Designing a minibinder for bacterial inositol monophosphatase

The starting design was a 63-residue minibinder that laid two helices and a short strand against a bacterial inositol monophosphatase. The structures and binding effects described here may be plausible, but all were computed and none was measured.

Target sequence: MPNEKINELLNLSISIITKIGNELTYYESQSKEYTFSIDHPREIKAVVDNTVEKKIIDLLAPTGISILSEESGFIQGVSSSKLYFIIDPIDGTYNYVKDLGPCAISIALWDDEFPVFGVIFNIRENKVAWGGKEIVSKYGGRRIEVSKIKDKSKASICTGFPSRYNLDSESVMLEFWNLVSKFSKVRMIGSAAISLLNLSKGSCDVYSEKGIMIWDVAAGLAILEGSGGEANYEKSNIKHSLNVYASNKFLSKSGL

Starting design: MSKFERKVVRLAVRILAEYMKRTGSIDFTNEQLKRIFKKVVEFLSKGENEEDLLKFFEEVLSR

Co-folded model of the target and the binder:
Amino acid sequence: MPNEKINELLNLSISIITKIGNELTYYESQSKEYTFSIDHPREIKAVVDNTVEKKIIDLLAPTGISILSEESGFIQGVSSSKLYFIIDPIDGTYNYVKDLGPCAISIALWDDEFPVFGVIFNIRENKVAWGGKEIVSKYGGRRIEVSKIKDKSKASICTGFPSRYNLDSESVMLEFWNLVSKFSKVRMIGSAAISLLNLSKGSCDVYSEKGIMIWDVAAGLAILEGSGGEANYEKSNIKHSLNVYASNKFLSKSGL
Amino acid sequence: MSKFERKVVRLAVRILAEYMKRTGSIDFTNEQLKRIFKKVVEFLSKGENEEDLLKFFEEVLSR
């Protein structure tokens, strides 16, 4: 829990994600050439996800801290600390495979139910974001902060349809419509990590998704805190899923 | 919201979700959302061709 230890883990996480992100960018170039010979984007996607996850886990393992990952689940560490890493090897894997739209690698550190820091590698821009509790958020080495938009009718919302979105539920569909219709622009970009980064750097004003997996948002929620934003999130009906409403300071949720 | 309006919203949201799944990303304005709502109202009220409704969604959402 000492600030010095947290900064050490942050610096390690930044080093790890930068190394792997640079390797992935190089590998992606060669994989795309090889992919033109293979007609199964899903199989390539699965291999890359597992490869990135394994590298991150192997590099984090010496910390002895527990790890929650999208592909491997919870990995108990030897440390008695309540801290744990949450990783998403590729958020927006569909976008990655189709070479269309944003995607990211993320590493977060959480203490029980709340974020400590997050690190996001933006694959398309080849840049790293980090921030969190007591850590001013940065992207590409520059400080970022949320927007100051106060009027929903002039604001944008980033949202989407997670795989657990129940499209047979009238109440879910009406909630979606009622939410998005209040905003000037609705963006569904296929990456929750990049959506929260965009919110954190003022490129959108609200992020909301229900039933989103914790590894999709864990790093972004931390970075949002260090950028002056606000978030409300609660456990959803499925293990490791959350209902999230995040915003700048002015568009905060009033009781959802 | 009326019972009919809830039916309109359910159909509109379902088609948006299907289009997002197919394309990987969508972005739209409040004005595009209103046009989609109006078109679904016409579809349900007049029995317009479902293929024309889907084509309209593609045109509005792809620019």

The binder's first helix set V9, A12, V13, A17 and M20 against a hydrophobic surface that included target F161, M173, L174, F176 and W177, while its R10 formed a salt bridge with target E170. In the binder's strand, I26 and F28 made backbone hydrogen bonds with target M188 and V186, and D27 paired with target K185. From the second helix, N30 hydrogen-bonded to the target backbone at S181 and S184, and L33 and F37 rested on target W177. Each candidate was made from the running best and compared with it.

The first candidate, V13T/F28L, came out behind in the prediction. V13 had nestled among target F161, M173, F176 and W177, and F28 had lain against target V186 and M188. The model could not place the variant reliably. A hydroxyl in a greasy pocket or the loss of an aromatic ring could each be costly, and their effects could not be separated.

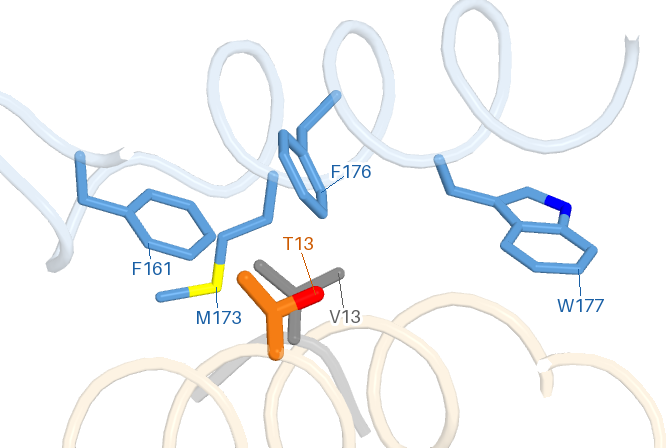
V13T is shown with target F161, M173, F176 and W177, with the old side chain in gray, the new one in orange and target residues in blue. Dashes in these pictures mark polar contacts in a single prediction; the text counts only contacts that most of the models share.

K21R left the prediction about level. Lysine in the first helix only grazed target Y94, and arginine did the same, so one long, positive side chain seemed as good as the other at this rim. The starting design remained the running best.

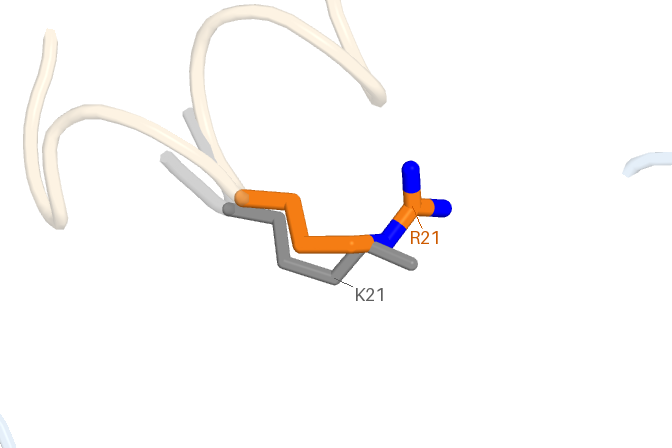
K21R is shown with no target residue near enough to be drawn.

With T23N, the binder was far more likely to bind, by the model. Threonine, near the end of the first helix, had brushed target L100. Asparagine brushed both L100 and Y94, while binder F28 lost its packing on target M188. These small shifts did not explain the gain, though asparagine often suits the backbone shapes found where helices end. T23N was carried forward.

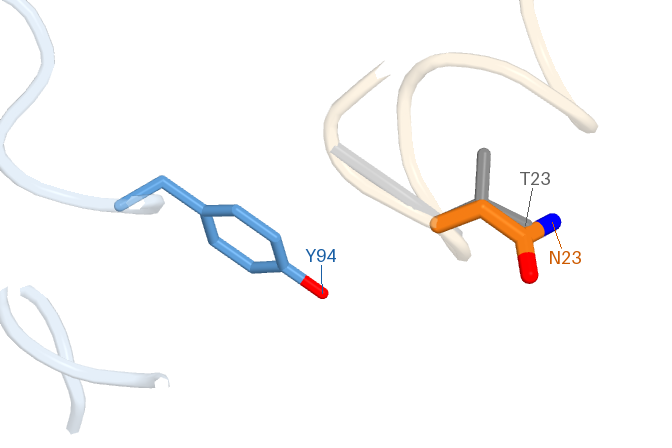
T23N is shown beside target Y94.

F28Y fell far behind in the prediction. Phenylalanine had packed against target V186 and joined it through the backbone, but the tyrosine variant had no dependable pose. The added hydroxyl may have found neither room nor a hydrogen-bond partner in these nonpolar surroundings.

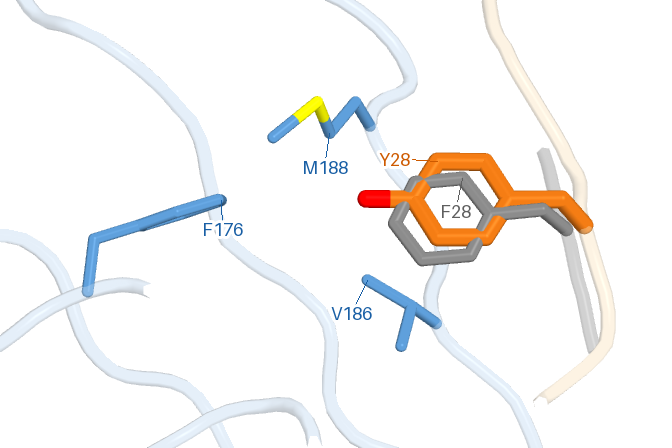
F28Y is shown with target F176, V186 and M188.

V13F made binding much less likely, by the model. Valine had fitted among four hydrophobic target side chains, and with phenylalanine no convincing complex emerged. The ring was suitably nonpolar but probably too large for the space.

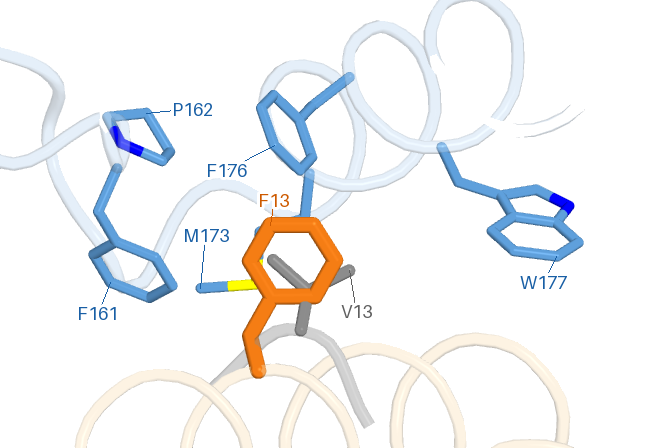
V13F is shown among target F161, P162, M173, F176 and W177.

The prediction put A12G behind the running best. Alanine's methyl group had rested on target W177, whereas glycine made no lasting contact. Binder L33 gained target V186, but V13 lost W177, and R10 lost its packing and salt bridge with target E170. Glycine both removes a packing surface and tends to loosen a helix, which may explain why the losses spread.

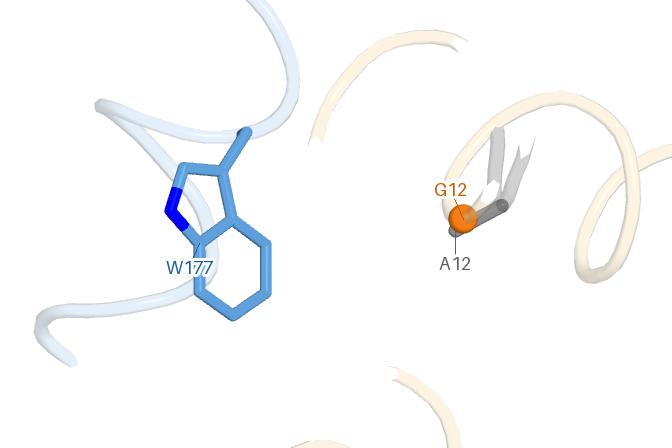
A12G is shown next to target W177.

R10N was less likely to bind, by the model. Asparagine still lay against target E170 and M173, but offered E170 a neutral hydrogen bond in place of arginine's salt bridge. Binder L33 also traded target W177 for V186. A polar partner was apparently an incomplete substitute for a positive charge.

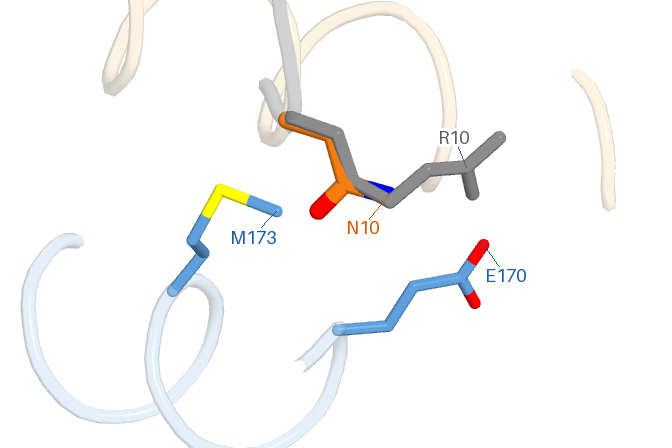
R10N is shown with target E170 and M173.

V9F/R22F came out far behind in the prediction. In the first helix, V9 had packed on target L174 and W177, while R22 had only skimmed target Y94. The variant's position on the target was uncertain. Crowding at position 9 was a reasonable suspect, but neither replacement was tested alone.

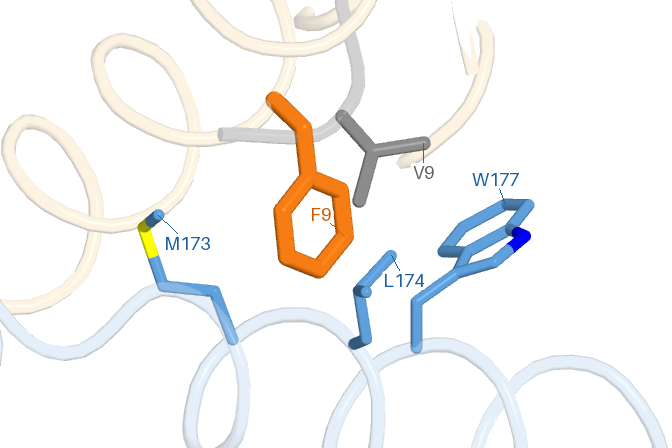
V9F is shown with target M173, L174 and W177.

By the model, R14N/S25D was much less likely to bind. R14, in the first helix, had formed a salt bridge with target D168, and S25, in the following loop, had touched target I189. No trustworthy pose was found. Removing a charge pair or putting a carboxylate beside a hydrophobic residue might each account for the loss.

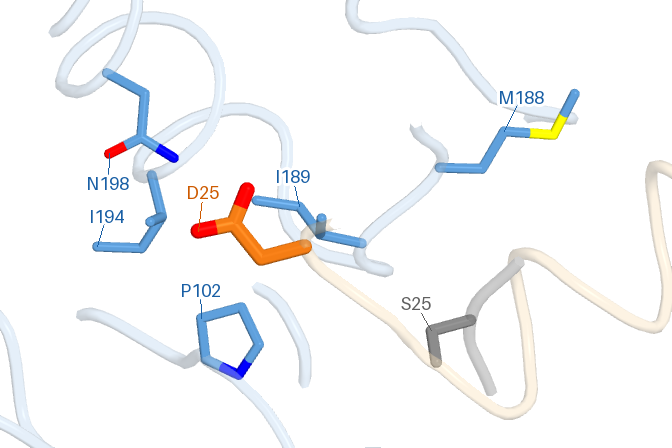
S25D is shown with the variant laid onto the earlier design's pose, near target P102, M188, I189, I194 and N198.

F28H trailed by a wide margin in the prediction. Phenylalanine's packing and backbone bond with target V186 gave way to a complex that the model could not settle. Histidine is smaller than phenylalanine and tyrosine is larger, yet both add polar atoms, which suggested that this position needed a nonpolar side chain.

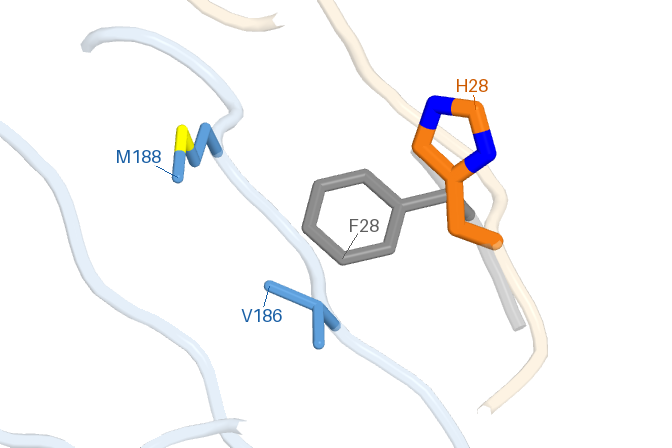
F28H is shown with target V186 and M188.

R10E left the binder far less likely to bind, by the model. Glutamate kept the packing on target E170 and M173, but replaced the salt bridge with two negative charges side by side. The order of arginine, then asparagine, then glutamate matched the step from attraction through neutrality to repulsion.

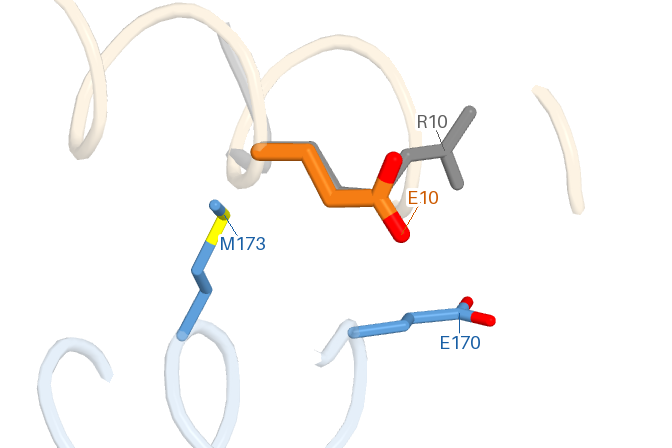
R10E is shown with target E170 and M173.

The pair R10Y/I26L finished far behind in the prediction. R10 had supplied the salt bridge to target E170, and I26 had packed on target M188 and bonded to its backbone. The variant could not be placed with confidence. Losing the positive charge fitted the earlier results at position 10, but this candidate alone could not clear the leucine.

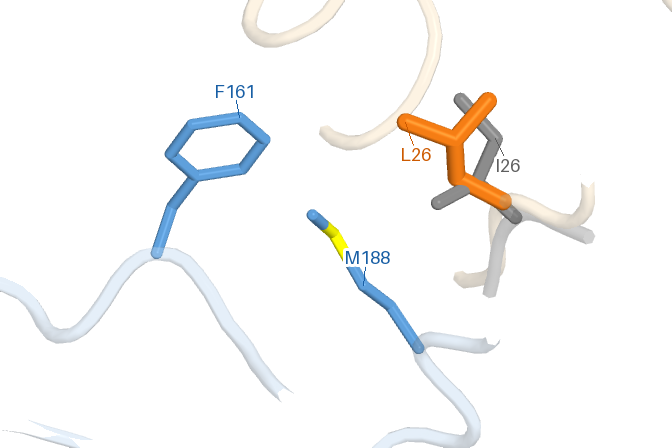
I26L is shown with target F161 and M188.

The pair V8A/I26L came out far ahead in the prediction. Position 8, in the first helix, made no persistent target contact as either valine or alanine. Leucine at 26 kept the backbone bond and packing with target M188 and also reached V186. Its branch lies farther from the backbone than isoleucine's, which may have improved the fit, while alanine may have steadied the helix. Neither could be credited alone, although R10Y now looked the likelier cause of the previous loss. Both replacements joined T23N in the running best.

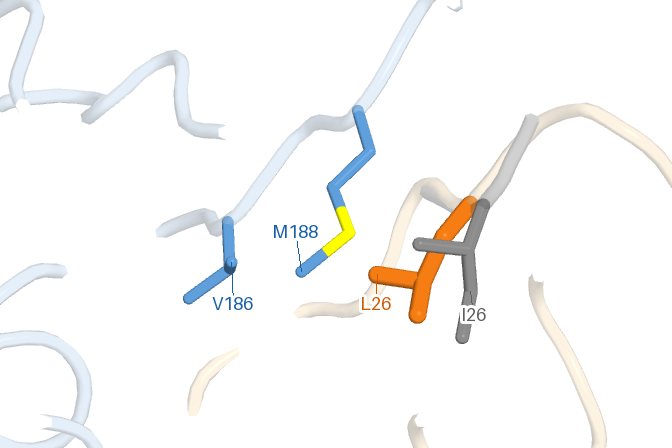
I26L is shown with target V186 and M188.

L33A lowered the likelihood of binding, by the model. Leucine in the second helix had spanned target W177 and V180, but alanine reached only W177. Binder F28 gained packing on target V186 as L26 lost it, L16 lost target F161, and D27 lost its salt bridge with target K185. The shorter side chain probably left a gap that let its neighbors shift.

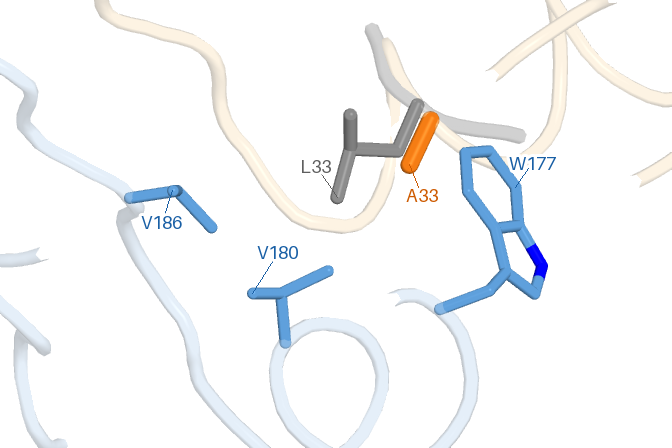
L33A is shown with target W177, V180 and V186.

In the prediction, V13L came out behind. Leucine touched target M173, F176 and W177, just as valine had in the running best. Elsewhere, binder R22 gained a hydrogen bond involving the backbone with target Y94, and F28 gained target V186, but R10 lost its salt bridge to target E170, L16 lost target W177 and L26 lost V186. As with phenylalanine, extra bulk seemed to be the trouble, here perhaps nudging the helix out of place.

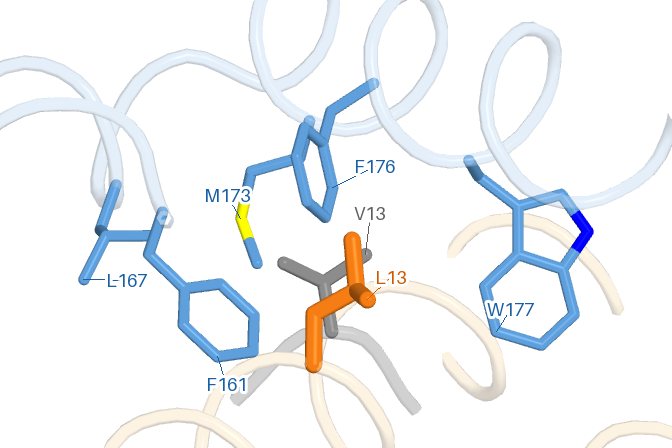
V13L is shown among target F161, L167, M173, F176 and W177.

L26Y was far less likely to bind, by the model. Leucine had covered target V186 and M188 while holding the backbone bond to M188, and the tyrosine variant had no reliable placement. A large ring with a polar tip probably fitted poorly where two aliphatic side chains had served.

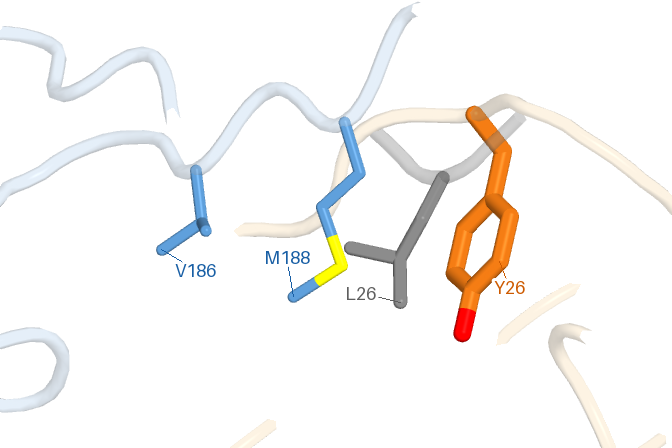
L26Y is shown with target V186 and M188.

The best design overall carried V8A/T23N/I26L. It came out far ahead of the start in the prediction, with a confidently modelled interface.

Final design: MSKFERKAVRLAVRILAEYMKRNGSLDFTNEQLKRIFKKVVEFLSKGENEEDLLKFFEEVLSR

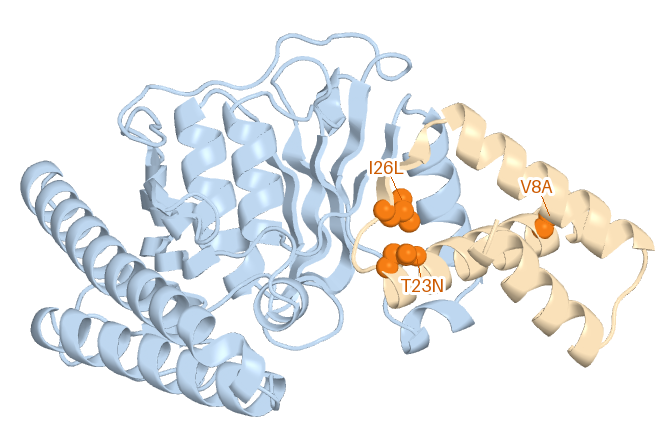
The whole final complex is shown with the target in pale blue, the binder in pale orange and the side chains that differ from the start as orange spheres.

For this target, the predictions favored a close hydrophobic fit around its W177, supplied by binder V9, A12, V13, L16, L33 and F37, with L16, A17 and M20 covering target F161. Position 12 did better with alanine than glycine, 13 with a compact valine, and 33 with the reach of leucine. The favored design paired its strand with the backbone of target V186 and M188, using leucine at 26 and phenylalanine at 28, and anchored N30 on the target backbone nearby. Complementary charges bordered this surface, with binder R6 and R10 facing target E170 and binder D27 facing target K185 and R187. Asparagine was preferred to threonine at 23, for reasons the contacts left open. The predictions argued against extra bulk at 13, tyrosine at 26, polar rings at 28, trimming 12 or 33, and removing or, especially, reversing the positive charge at 10.